# Reading a Nanobody Interface on a DUF6876 Protein

Our target today is a DUF6876 domain-containing protein from the bacterium *Chryseobacterium*, and the sequence here may be only one domain of it. The binder is a nanobody, a single antibody domain that usually grips its target with three loops: CDR1, CDR2 and CDR3. Residues are numbered sequentially along each chain shown.

The target sequence: MKNPGISANEFYNHLSGTEQYYTYFFGFVFTDGVKIIAEEEQCFWLIDCIVSYQLSEKFRQEEFQVWKLERVKETQFRLTATDGNNKVLATQDIPFSDFFFNEFTIWKEGNVLLLPIEH

The starting nanobody, our first template: QVQLQESGGGLVQAGGSLKLSCTASGLTPSARLMGWFRQIARKKREFVASILLSTGFLNYLDSVKGRFIISRDDAKNTLYLQMNSLKPEDTAVYYCAALARLDDGDVNYYRDYWGQGTQVTVSS

Modelled complex:
Amino acid sequence: MKNPGISANEFYNHLSGTEQYYTYFFGFVFTDGVKIIAEEEQCFWLIDCIVSYQLSEKFRQEEFQVWKLERVKETQFRLTATDGNNKVLATQDIPFSDFFFNEFTIWKEGNVLLLPIEH
Amino acid sequence: QVQLQESGGGLVQAGGSLKLSCTASGLTPSARLMGWFRQIARKKREFVASILLSTGFLNYLDSVKGRFIISRDDAKNTLYLQMNSLKPEDTAVYYCAALARLDDGDVNYYRDYWGQGTQVTVSS
Repeated sequence: MKNPGISANEFYNHLSGTEQYYTYFFGFVFTDGVKIIAEEEQCFWLIDCIVSYQLSEKFRQEEFQVWKLERVKETQFRLTATDGNNKVLATQDIPFSDFFFNEFTIWKEGNVLLLPIEH
Repeated sequence: QVQLQESGGGLVQAGGSLKLSCTASGLTPSARLMGWFRQIARKKREFVASILLSTGFLNYLDSVKGRFIISRDDAKNTLYLQMNSLKPEDTAVYYCAALARLDDGDVNYYRDYWGQGTQVTVSS
């Protein structure tokens, strides 16, 4: 059974590679692992949020981004983007979500959204 | 069939205001994100503002933040862009766009839809 004390990445650690890519907005694609978690955990809203930042050229030119969703308390979350070198690119408070796990990390690498383990 | 139609463009003096409208048909229930883009003099389209439909999150191009206000009327399937304190550099064709998630049998996918554009001209 799922345990919110572990990350979504840890729970889904068997999703270590992708066989195909799925089309998204503005030439972005995402992997099997991203698709499966977004469907199972009903969190396409998170994918939508990440891509909404990429509409800005300032963000899109950052080739590598680490997006981390973290529970602050109860139903409140914080979404943080970094460049992989601890430079914070964005922080967004999420005042309410029923996301099950305490954290979930997605990478943006070029035009691809993927799980860290799928790299 | 998804169709987006912009209106409300025109000629306005610097410092003035305009309100753009984008009426969507055939888009609900699939829409995830709606937004405004603009194209200046055959340059690459640039992002202006967006609203994420699941959360209500708003995002703005830095140069328009505080001057432009995106909003939506769900009952009318209409997206708005209130443009205040307009500057000559805001002169462009403004496009409405929508991102939808479609279910095509065994595979879900995303598709973007675009309107035909409305001209905004800001004179000094």

All the structures here, and all the claims about binding, come from computer prediction; nothing has been measured at the bench.

The target's site joins two surfaces. One is a helix carrying F44, W45, D48, C49, S52 and L55, which is greasy but has an acid in its middle. The other is a strand and the loop beside it, with Y24, F25 and F26, which is strongly aromatic. In the starting model, binder CDR1 and CDR2 lie mostly against the helix, while CDR3 reaches the strand. Each trial makes one substitution in the current template.

## The helix around D48

Trial 1 is L52→W, in CDR2. It is predicted to bind about as well as the template, which stays as it is. In the template, L52 packs against target D48 and C49. The larger W52 keeps D48, loses C49, and reaches F25 and S52. The whole pose shifts, however, and binder Y110 loses its packing on F30 and F44. Gains and losses may roughly cancel.

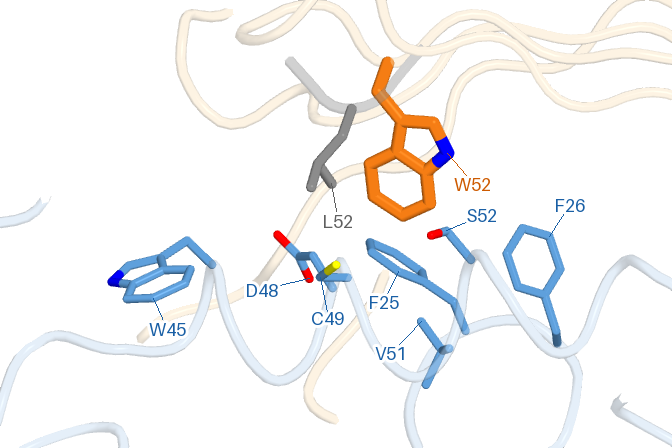
Close-up of L52→W, with the old side chain in gray, the new one in orange and target residues including F25, D48, C49 and S52 in blue. Only one of the repeated predictions is pictured each time, with dashes for its possible hydrogen bonds; some don't hold up in repeat predictions, and the text doesn't count them.

Trial 2 moves to CDR3 with N108→F. Predicted affinity hardly changes, and the template is kept. N108 hydrogen-bonds to target E39. F108 cannot make that bond with its side chain, but it packs on E39 and F44 instead. One plausible reading is that greasy contact with F44 makes up for the lost polar one.

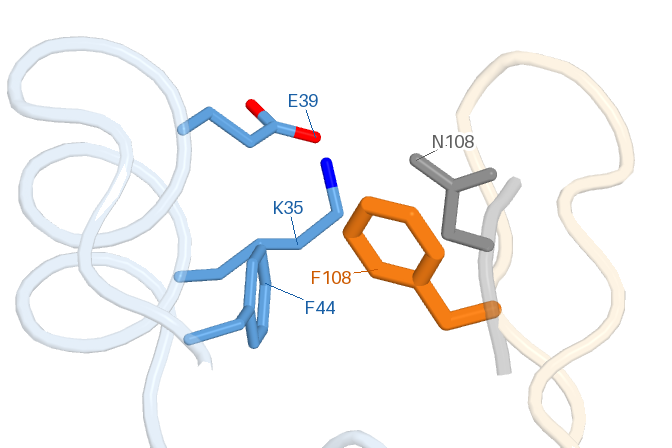
Close-up of N108→F, with target residues K35, E39 and F44.

Trial 3 is R32→L, in CDR1. Again the prediction is for binding much like the template's, so nothing is carried forward. R32 forms a salt bridge with D48 and packs on F44. L32 has no charge to offer, so the salt bridge goes, though it still packs on D48 and adds F25. The pose shifts too: binder N59 loses its hydrogen bond to the backbone of target S52, while F47 and F57 pick up new contacts. Perhaps the added nonpolar contact offsets the missing charge pair.

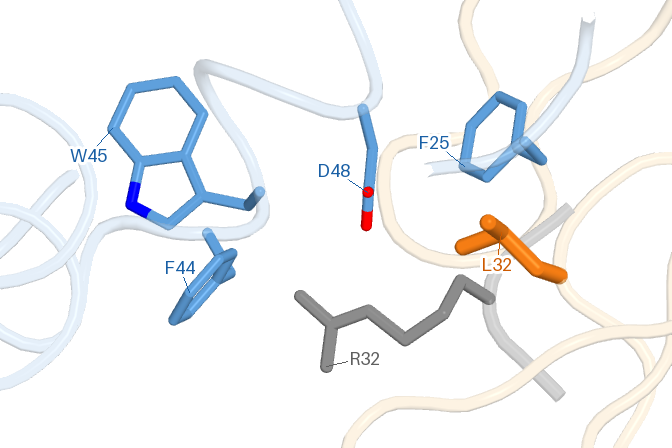
Close-up of R32→L, with target residues F25, F44, W45 and D48.

Trial 4 is L33→K, right next door in CDR1. This substitution is predicted to bind far worse, and the template remains. L33 sits lightly beside F25, S52 and L55. With K33, the model no longer settles on a believable arrangement, so there are no new contacts to interpret. The likely problem is a positive charge placed among largely nonpolar neighbors.

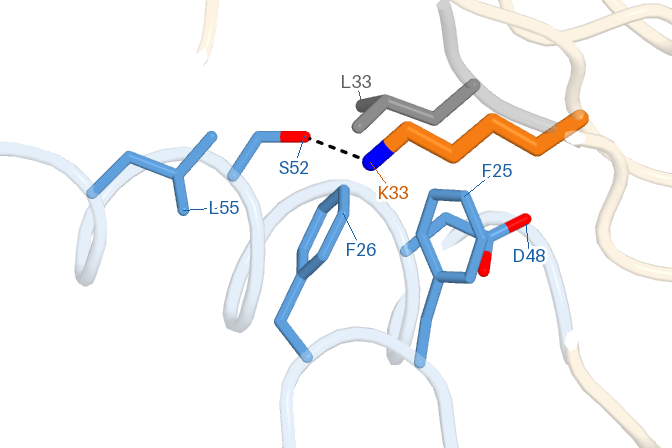
Close-up of L33→K, with target residues F25, F26, D48, S52 and L55.

## The strand at Y24, and CDR2 again

Trial 5 takes us to CDR3 with Y110→M. Binding is predicted to stay about level, and the template does not change. Y110 packs on target Y24, F30 and F44, and its backbone pairs with that of T23. M110 keeps only the packing on Y24. Meanwhile, binder R32 gains a hydrogen bond to the backbone of F44. That gain may compensate in part, but the contacts alone do not fully explain so small an effect.

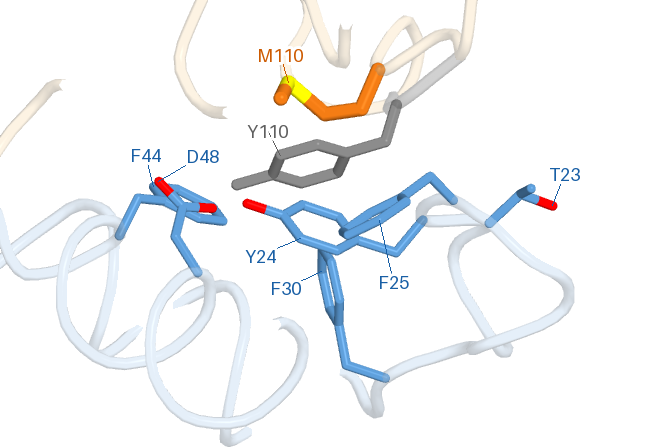
Close-up of Y110→M, with target residues including T23, Y24, F25, F30 and F44.

Trial 6 returns to CDR2 with L52→K. It is predicted to diminish binding severely, so the template stands. On paper, a lysine facing the acid D48 sounds attractive. Yet L52 also packs on C49, and with K52 the model finds no pose it can trust. A charged side chain may pay too much for leaving water here, whatever D48 offers in return.

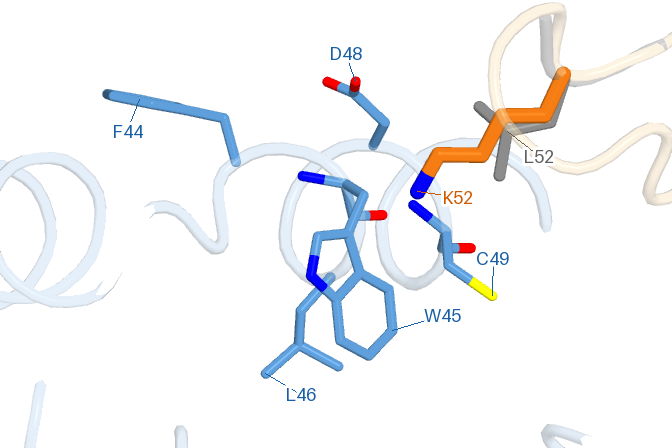
Close-up of L52→K, the variant laid onto the earlier design's pose, with target residues F44, W45, L46, D48 and C49.

Trial 7 is Y110→I, at the CDR3 position we have just visited. Its predicted binding is close to the template's, and it is not carried forward. I110 packs on Y24 and F25, but gives up F30, F44 and the backbone pairing with T23. Neighboring V107 in the binder now covers F30 and F44. That nearby nonpolar replacement may be why the loss of the tyrosine costs so little.

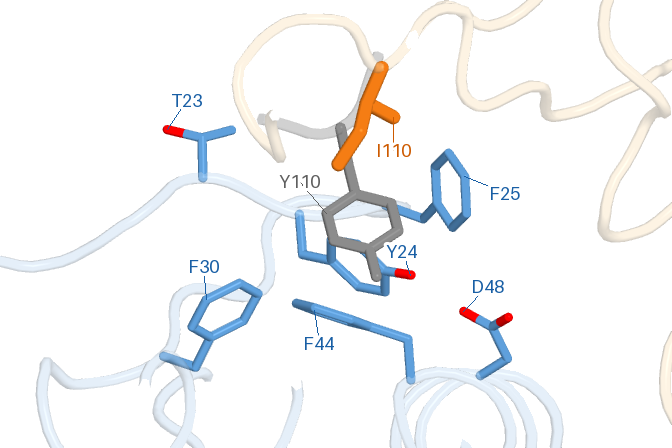
Close-up of Y110→I, with target residues including T23, Y24, F25, F30 and F44.

Trial 8 is L52→V, in CDR2. This one is predicted to bind better, and it becomes the new template. V52 packs on the same two target residues as L52 did, D48 and C49. The differences lie around it: binder F47 reaches S56, T55 reaches W45, and N59 hydrogen-bonds to S52. A slightly smaller nonpolar side chain may let its neighbors sit closer, though that is an inference.

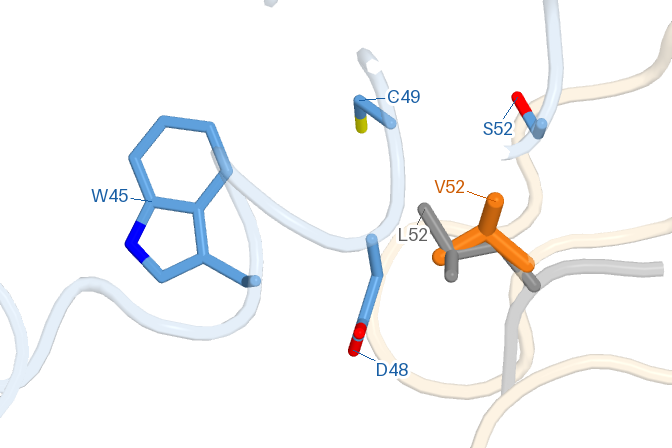
Close-up of L52→V, with target residues W45, D48, C49 and S52.

Trial 9 stays at the same position with V52→Y. It is expected to reduce affinity greatly, and V52 remains in the template. V52 packs on D48 and C49; with Y52, no dependable pose emerges. Bulk is a tempting explanation, but trial 1 placed a still larger tryptophan here, on the starting template, without a predicted penalty. Size alone therefore cannot be the answer, and the contacts do not supply another.

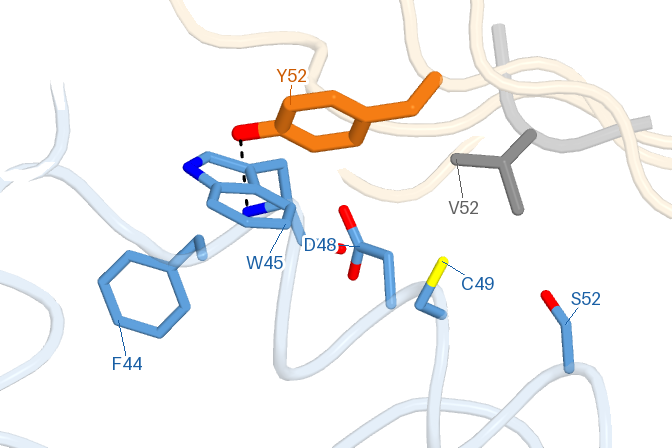
Close-up of V52→Y, with target residues F44, W45, D48, C49 and S52.

## The aromatic patch at F25 and F26

Trial 10 is R111→W, late in CDR3. It is predicted to bind far worse, and the template is unchanged. R111 has no steady contact with the target. W111 does gain some, packing on F26 and L55, but the pose shifts. Binder R32 loses its packing on D48, F37 leaves L55, and F47 leaves S56. The bulky newcomer probably displaces contacts that matter more than the ones it brings.

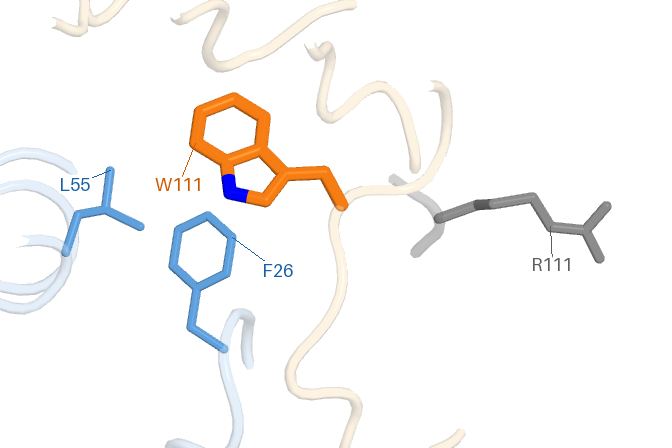
Close-up of R111→W, the old binder laid onto the new pose, with target residues F26 and L55.

Trial 11 is L99→I, at the other end of CDR3. It is predicted to make little difference, so L99 stays. Both side chains pack on target F25, which fits their equal size and similar greasiness. Elsewhere, binder R101 gains F44 and Y109 gains Y22 and K35, while N59 loses its hydrogen bond to S52.

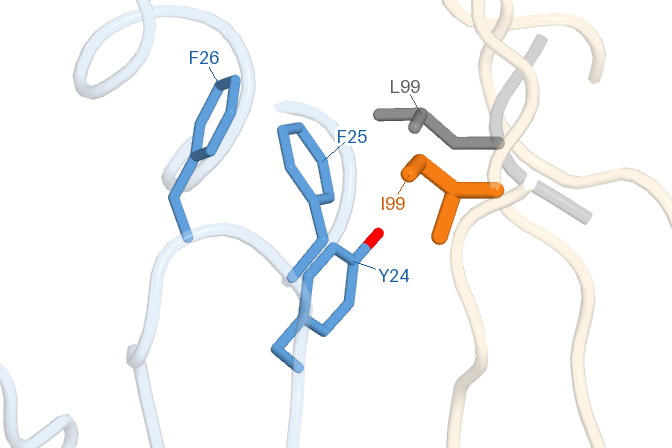
Close-up of L99→I, with target residues Y24, F25 and F26.

Trial 12 is L99→F, at the same position. It is predicted to boost binding, and F99 joins V52 in the template. Where L99 packs on F25 alone, F99 packs on both F25 and F26. The pose shifts as well: R32 gains F25 and L33 gains F26, while F47, T55 and N59 give up contacts made in the previous template. A large aromatic side chain plausibly suits an aromatic patch, and the predicted gain comes despite those losses.

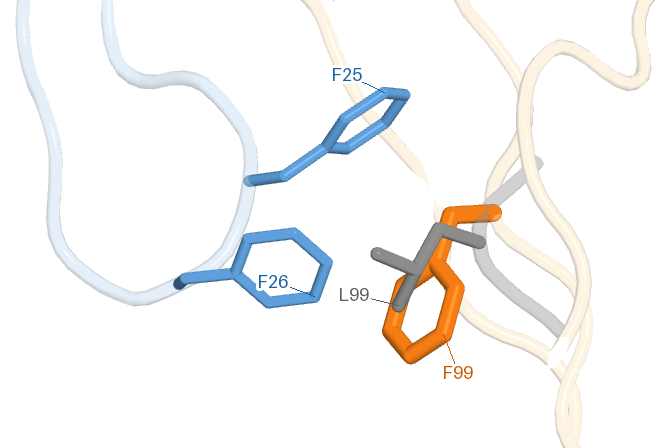
Close-up of L99→F, with target residues F25 and F26.

Trial 13 is L33→I, in CDR1. It is predicted to bind better, and I33 is carried forward with V52 and F99. L33 packs on F26 and S52. I33 packs on F25, F26 and D48, while the backbone of binder V107 gains a hydrogen bond to T23. The two side chains are equally large and greasy, so the difference is presumably one of shape: the branched isoleucine seems to fit this spot more fully.

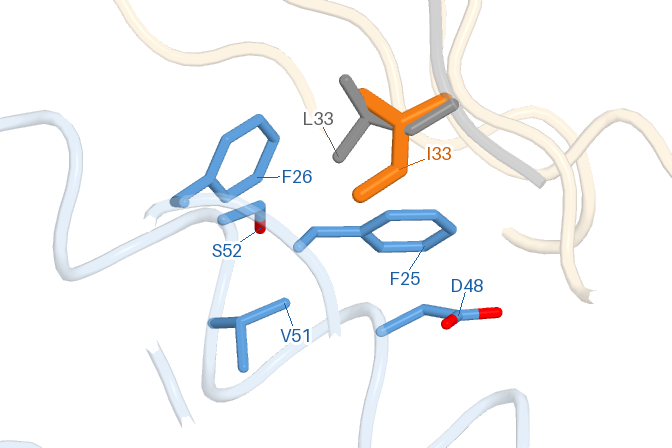
Close-up of L33→I, with target residues F25, F26, D48, V51 and S52.

## The outer contacts: T23, W45 and Y22

Trial 14 is N108→V, in CDR3. It is predicted to bind worse, and N108 stays. In this template N108 hydrogen-bonds to T23; V108 has no polar side chain and makes no steady contact with the target. Binder R101 also loses Y24 and F44, and N59 loses its bond to the backbone of S52, with only modest gains at F57 and N59. Unlike the phenylalanine of trial 2, this valine finds no packing to replace what is lost, which may explain the difference.

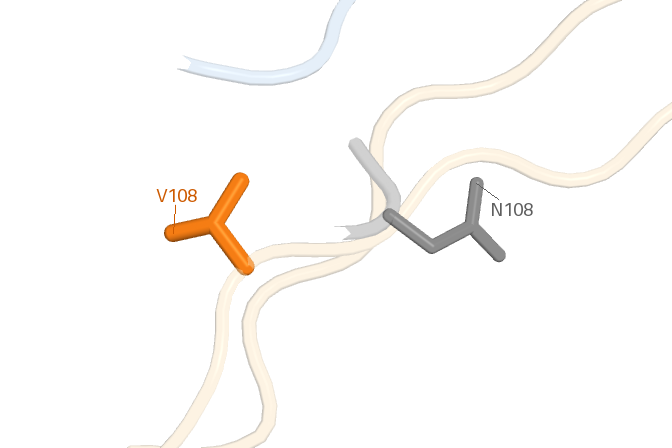
Close-up of N108→V, the old binder laid onto the new pose, with no target residue close enough to be drawn.

Trial 15 is S54→Y, in CDR2. Predicted affinity is essentially unchanged, and the template keeps S54. The small serine only grazes target W45, whereas Y54 packs against it. An extra aromatic contact looks like a bonus, but the prediction does not reward it, and the contacts do not say why.

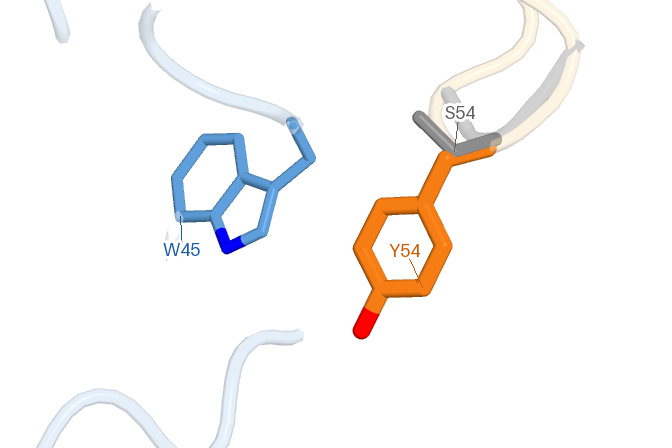
Close-up of S54→Y, with target residue W45.

Trial 16 is Y109→L, in CDR3. It is predicted to bind about as well as the template, which does not change. Y109 packs on Y22, Y24, F30, K35 and F44, hydrogen-bonds to E39, and pairs backbone to backbone with T23. L109 loses Y24, F44 and E39, but keeps the rest, including the backbone pairing. What survives may be enough to hold this part of the loop in place.

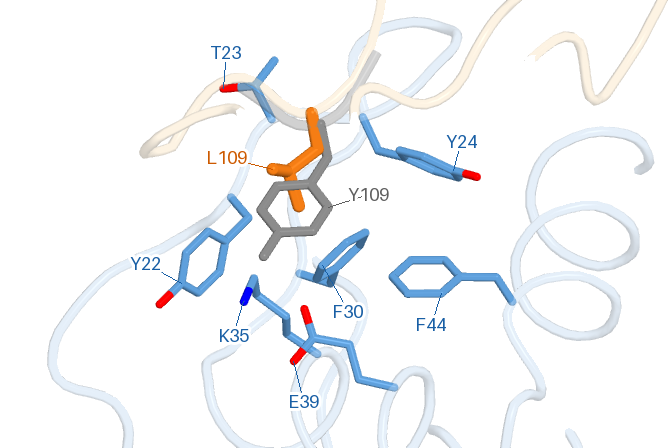
Close-up of Y109→L, with target residues including Y22, Y24, F30, K35, E39 and F44.

## The finished interface and what this target wants

The best design overall carries L33→I, L52→V and L99→F, and is predicted to bind far better than the starting nanobody.

The final sequence: QVQLQESGGGLVQAGGSLKLSCTASGLTPSARIMGWFRQIARKKREFVASIVLSTGFLNYLDSVKGRFIISRDDAKNTLYLQMNSLKPEDTAVYYCAAFARLDDGDVNYYRDYWGQGTQVTVSS

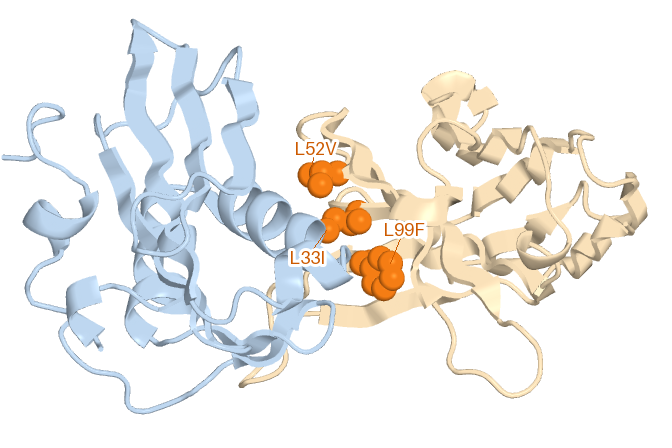
The whole final complex, with the target in pale blue, the binder in pale orange, and the side chains that differ from the start as orange spheres.

What do the predictions favor? At the helix, they favor a compact nonpolar side chain at binder position 52, against D48 and C49. Valine does better than leucine, and lysine does very poorly. Tyrosine fails there too, although tryptophan was tolerated on the starting template, so the limit on size is uncertain. Position 33 also wants a nonpolar side chain, with isoleucine ahead of leucine and lysine strongly disfavored.

At the aromatic patch, position 99 favors phenylalanine, which covers F25 and F26; leucine and isoleucine rank below it. Position 108 does best with a side chain that keeps some hold on the target. Asparagine does so by hydrogen bonding, and phenylalanine matched it by packing on the starting template, but valine did neither.

Other positions look more forgiving. R32 makes a salt bridge with D48 in the final model, yet leucine was predicted to do about as well on the starting template. Positions 109 and 110 each accept smaller nonpolar residues without a clear predicted cost, and position 54 gains nothing from tyrosine. F47, F57, N59 and R101 also touch the target, but they were never varied, so their importance remains open.

Two cautions remain. Avoid placing lysine at positions 33 or 52, even with an acid nearby. And do not count contacts as if each were a gain: tryptophan at position 111 adds two, but the pose shifts and predicted binding falls sharply.